Fitting a minibinder to a helical face of an ArsR/SmtB regulator

The chemical problem at this site is how to cover a helical surface where leucines, isoleucine and small alanines lie beside acidic and other polar side chains. A binder has to bury the hydrocarbon without stranding polar groups away from water. The target is a metalloregulator of the ArsR/SmtB transcription factor family from Gammaproteobacteria, and the binder is an 89-residue helical miniprotein.

Target sequence: MSSADLLNSLSHPTRLHIVQLLHTENGLCVNDVAARLEISQANASRHLCLLNQGGAVVFERQHNKKIYKAKPLVVELINTAEEAAKH

Starting binder sequence: SPEERRANRRLLRLLKIVVIESLGVPASEADRFVANVARALEREGTLRAAADALRAERPPGVTSEMLEMFEKFVGIGSTLAERRRRENQ

All structures here are predicted, and the binding outcomes are computed from them rather than measured. Each round makes a mutation in the baseline, meaning the best design so far. At the start, binder helix 1 lies along the target's C-terminal helix, helix 3 reaches target A84, and helix 4 spans residues from both ends of the target chain.

The first round makes L14H in binder helix 1, where the leucine rests against target L77 and T80. Carrying this mutation, the binder is essentially unchanged in predicted binding, and the baseline keeps leucine. The histidine holds on to both neighbours and also reaches target E76, so its ring seems an adequate substitute for the leucine's surface.

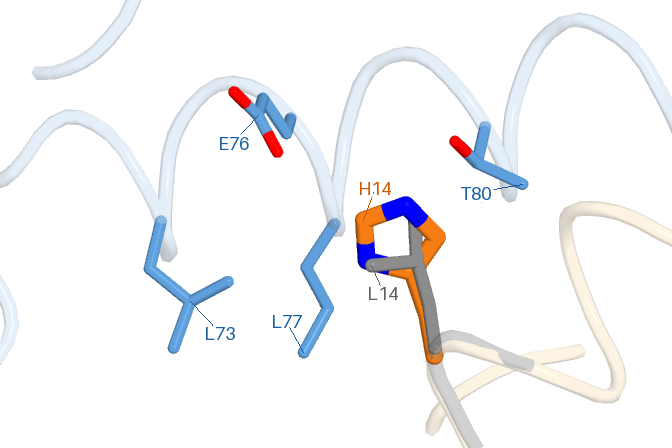
L14H, with the old side chain in gray, the new one in orange, and target L73, E76, L77 and T80 in blue. Dashes in these pictures mark polar contacts in a single prediction; some don't hold up in repeat predictions, and the text doesn't count them.

M69W replaces a helix 4 methionine that only grazes target A4 and L7. The model says it weakens the interface, so methionine stays. The tryptophan settles against target L7, while over on helix 1 binder L11 gains target T80 and binder A7 loses target E83. Making room for the rigid indole may shift the whole binder.

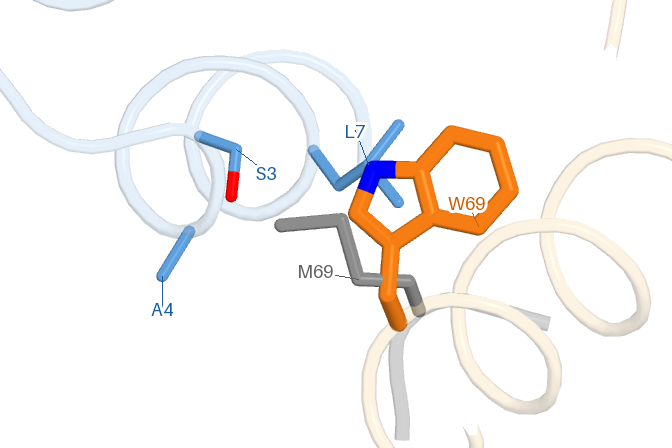
M69W beside target S3, A4 and L7.

Binder L80, also in helix 4, sits among target L16, I78 and E82. The aliphatic-to-aromatic mutation L80F greatly weakens predicted binding and is dropped. The variant cannot be placed on the target reliably, so there are no new contacts to read. My guess is that the space is too tight for a phenyl ring.

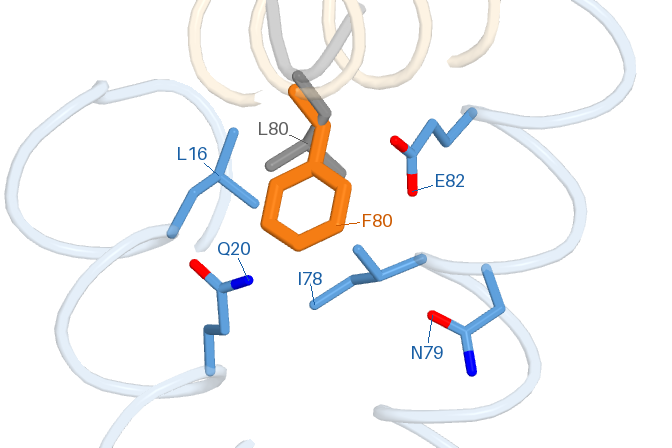
L80F among target L16, Q20, I78, N79 and E82.

I76V trims a carbon from a helix 4 isoleucine that nestles against target L10, L16 and I78. This variant is predicted to bind worse than the baseline and is set aside. Valine still meets target L16 and I78 but falls short of L10, probably leaving a gap in the hydrophobic packing.

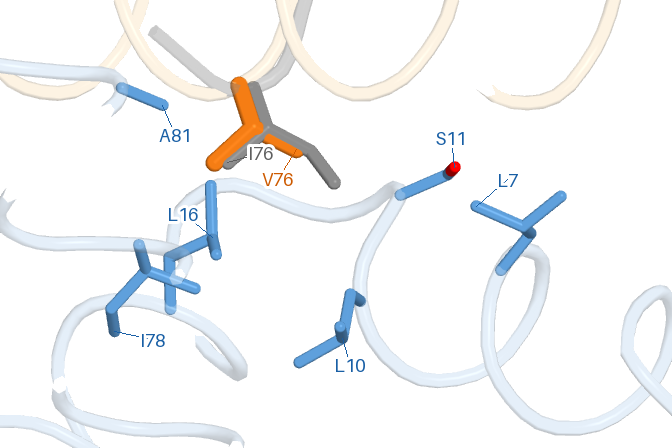
I76V with nearby target residues including L10, L16 and I78.

Next it is I76M that is evaluated, exchanging the same isoleucine, against target L10, L16 and I78, for a longer, unbranched chain. The computed result is a looser binder, and isoleucine remains. Methionine keeps those neighbours and adds target L77, while binder R83 moves its hydrogen bond from target Q20 to H17. Together with valine, this suggests that both reach and shape matter, with a flexible chain costing more to fix in place.

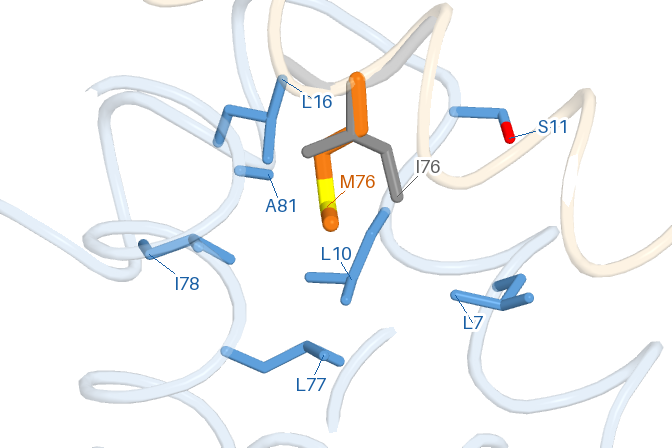
I76M with surrounding target residues including L10, L16, L77 and I78.

Binder R84, in helix 4, forms a salt bridge with target E82. Binding is evaluated for R84L, which hurts it severely in the prediction and is not kept. No dependable arrangement of the complex emerges. Leucine cannot pair with a carboxylate, so loss of the salt bridge is the natural suspect.

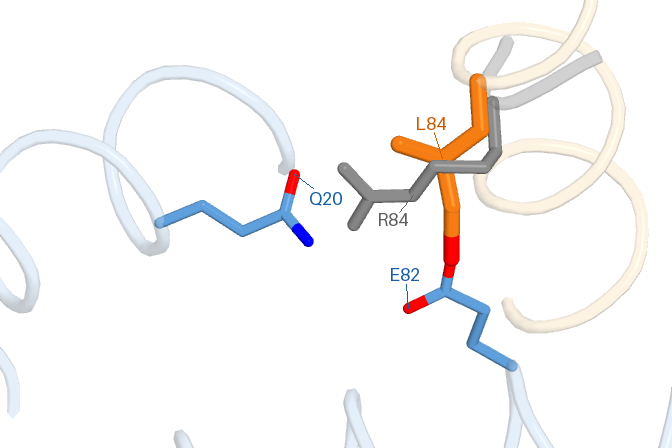
R84L near target Q20 and E82.

In helix 3, L47Q puts an amide where binder leucine leans on target A84. With this mutation, predicted binding is about level with the baseline, which stays as it is. Glutamine still touches target A84 and also hydrogen-bonds to its backbone. That bond may only just repay the cost of taking the amide out of water.

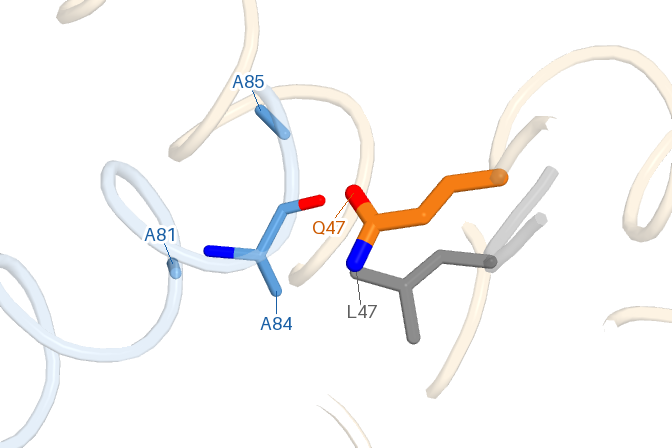
L47Q beside target A81, A84 and A85.

R10Y changes a helix 1 arginine that just brushes target T80. According to the model, it weakens the interface by a large margin, and arginine is retained. Yet the tyrosine lies against target T80 and hydrogen-bonds to target E76. These contacts look favorable and do not explain the result.

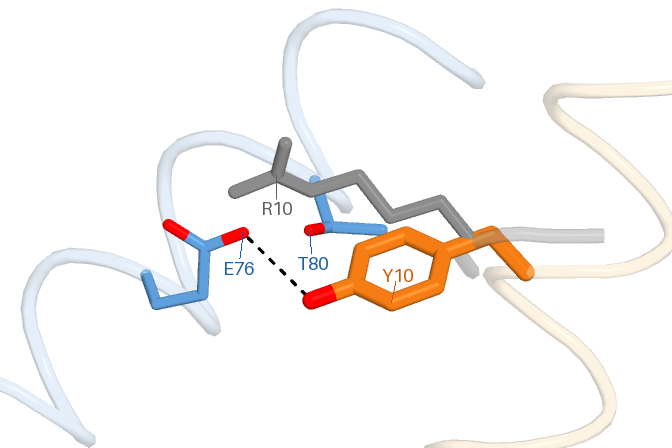
R10Y alongside target E76 and T80.

L47R returns to the binder leucine that touches target A84. This charge-adding mutation weakens predicted binding, so the baseline is unchanged. Like glutamine, arginine contacts target A84 and bonds to its backbone. Elsewhere, binder R10 gains a salt bridge to target E83, binder R83 gains a hydrogen bond to target H17, and binder I76 trades target I78 for A81. The long, charged side chain may disturb the seating of helix 4 by more than the added polar bonds are worth.

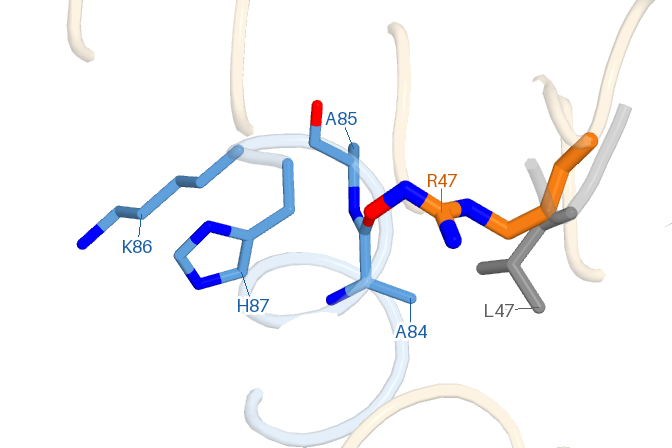
L47R next to target A84, A85, K86 and H87.

R83H shortens a helix 4 arginine that lies against target H17 and hydrogen-bonds to target Q20. The variant is expected to bind worse and is not carried forward. Histidine preserves the contact with target H17 but loses the bond to Q20, presumably because it lacks arginine's reach.

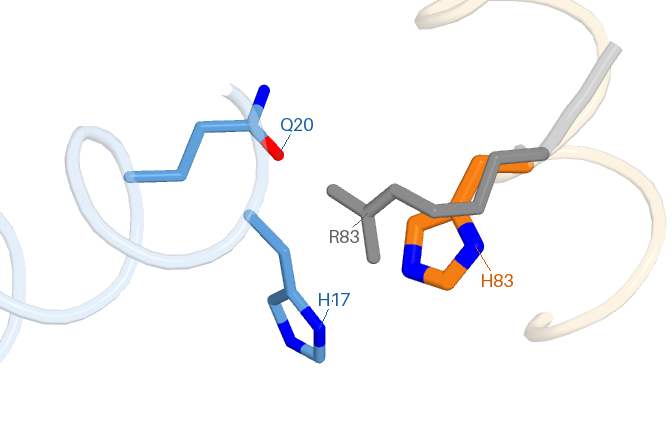
R83H facing target H17 and Q20.

With L47P, it is proline that is tested in place of the helix 3 leucine against target A84. The modelled binder is tighter than the baseline and becomes the new one. Proline keeps the contact with target A84. Binder F73 picks up target T80 and binder I76 picks up target A81, although binder K72 loses its hydrogen bond to target N8. Since glutamine is neutral here and arginine unfavorable, I suspect that a compact, rigid residue lets the surfaces settle closer.

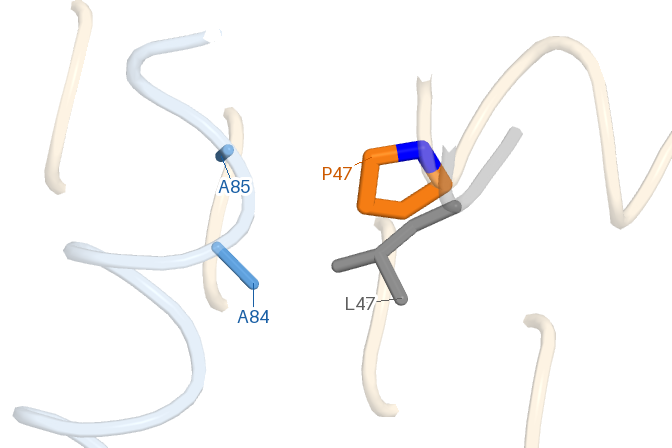
L47P beside target A84 and A85.

Binder S78, in helix 4, makes only glancing contact with target A85. When S78E is evaluated, it helps predicted binding, and it joins L47P in the baseline. The glutamate is just as marginal a neighbour of target A85. The hydrogen bond from binder K72 to target N8 returns, and one between binder E21 and target S3 disappears. Direct contacts do not account for the gain, though glutamate favors helix more than serine does and might steady helix 4.

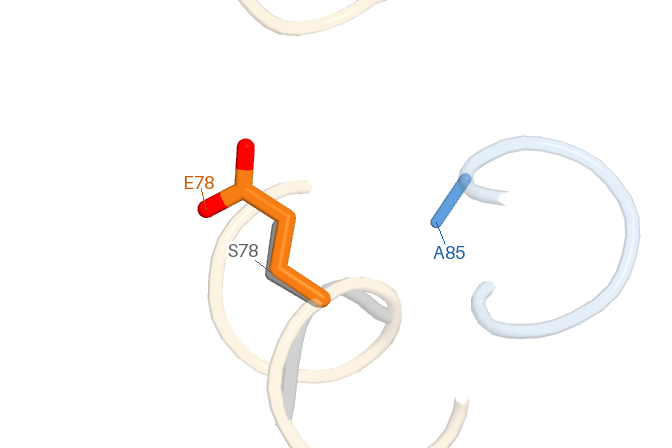
S78E near target A85.

F73I removes a helix 4 aromatic ring that now contacts target L77, T80 and A81. Carrying it, the binder improves in predicted binding, and the baseline takes it on alongside L47P and S78E. Isoleucine gives up those partners for target L7. On binder helix 1, R10 gains a hydrogen bond to target T80, L11 makes contact with target A84, and E21 bonds again to target S3, while S22 loses its packing against that serine. Removing the ring plausibly allows helix 1 to seat better.

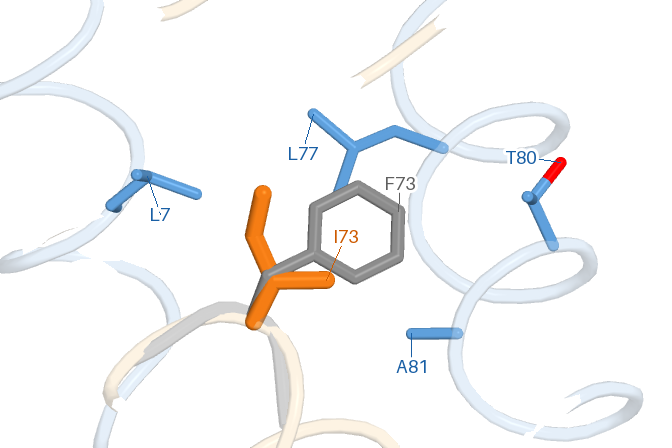
F73I among target L7, L77, T80 and A81.

S22A takes the hydroxyl from a helix 1 serine that hydrogen-bonds to the backbone of target A4. The model says the interface is about as strong as before, and the baseline keeps serine. Alanine fits against target S3 and A4, and this modest packing may make up for the missing bond.

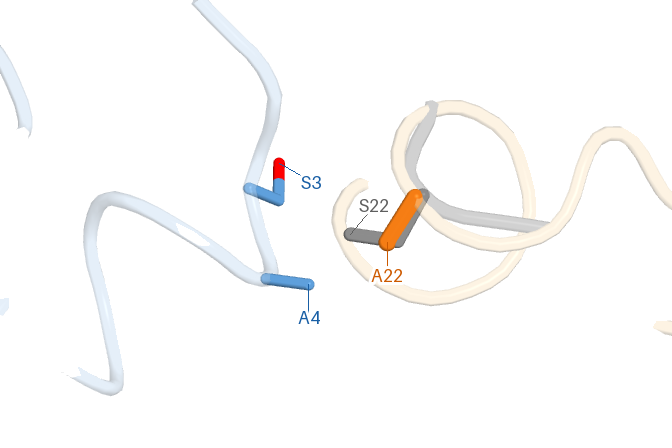
S22A next to target S3 and A4.

Binder L11, in helix 1, covers target A84. The mutation L11S, to a small polar residue, sharply weakens computed binding and is discarded. The serine scarcely reaches target T80 and A84. Binder A7 loses target E83, and the hydrogen bonds from binder R10 and E21 to target T80 and S3 go too. Binder L14, S22 and M69 gain contacts with target E76, S3 and L7, respectively, but these apparently cannot replace a hydrophobic anchor for helix 1.

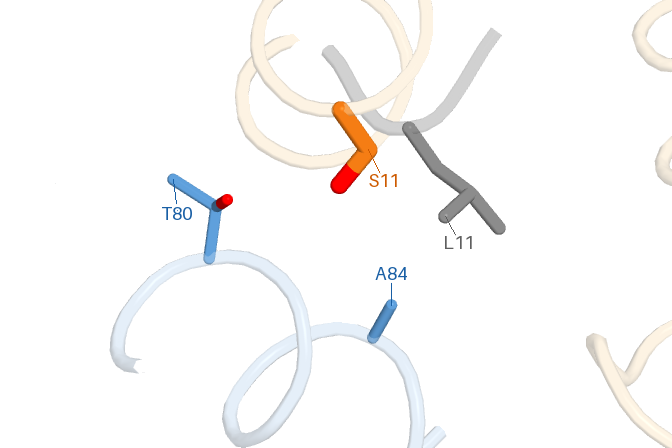
L11S opposite target T80 and A84.

L11D swaps that same leucine over target A84 for a similarly branched but charged residue. This variant is predicted to bind far worse, so leucine stays. Aspartate touches target T80 instead, and binder L14, S22 and M69 gain the same contacts as with serine. Binder E4 and A7 come away from target H87 and E83, and binder R10 loses its bond to target T80. Partly burying a carboxylate is probably costly, but serine fares badly too, so the likelier common cause is the loss of nonpolar bulk.

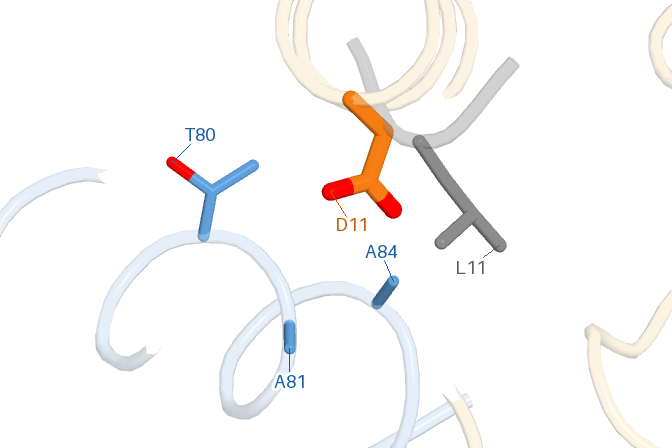
L11D opposite target T80, A81 and A84.

The best design of the series carries L47P, F73I and S78E. It ranks far above the start in predicted binding, and its interface is modelled with confidence.

Final binder sequence: SPEERRANRRLLRLLKIVVIESLGVPASEADRFVANVARALEREGTPRAAADALRAERPPGVTSEMLEMFEKIVGIGETLAERRRRENQ

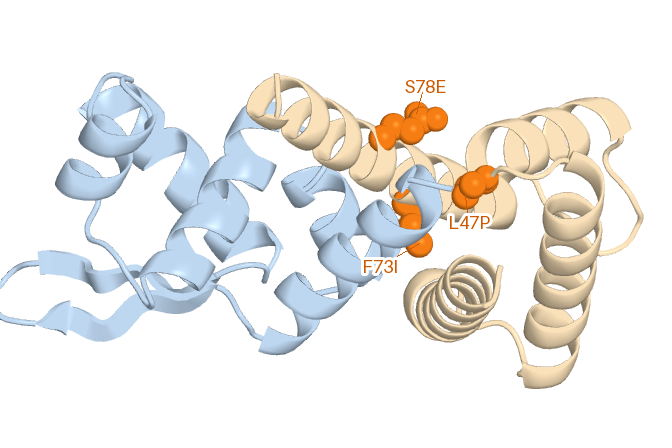
The whole final complex, with the target in pale blue, the binder in pale orange, and the side chains from L47P, F73I and S78E as orange spheres.

What the predictions favor against this target is a closely fitted aliphatic core. On binder helix 4, that means isoleucine at 76 against target L10, L16, I78 and A81, leucine at 80 against target L16 and I78, and isoleucine in preference to phenylalanine at 73. On helix 1, it means leucine at 11 over target A84. Beside the core they favor long basic side chains, with binder R83 hydrogen-bonding to target H17 and Q20 and binder R84 pairing with target E82.

At the margins, the predictions prefer proline at binder position 47 and glutamate at 78, both perhaps acting indirectly, and they tolerate histidine at 14 and alanine at 22. They argue against the aromatic replacements tried at binder positions 10, 69 and 80, small polar or acidic residues at 11, a shorter or more flexible chain at 76, arginine at 47, and giving up the arginines at 83 and 84. An added hydrogen bond is not enough to improve predicted binding here, so each side chain is best judged by how the rest of the interface sits around it.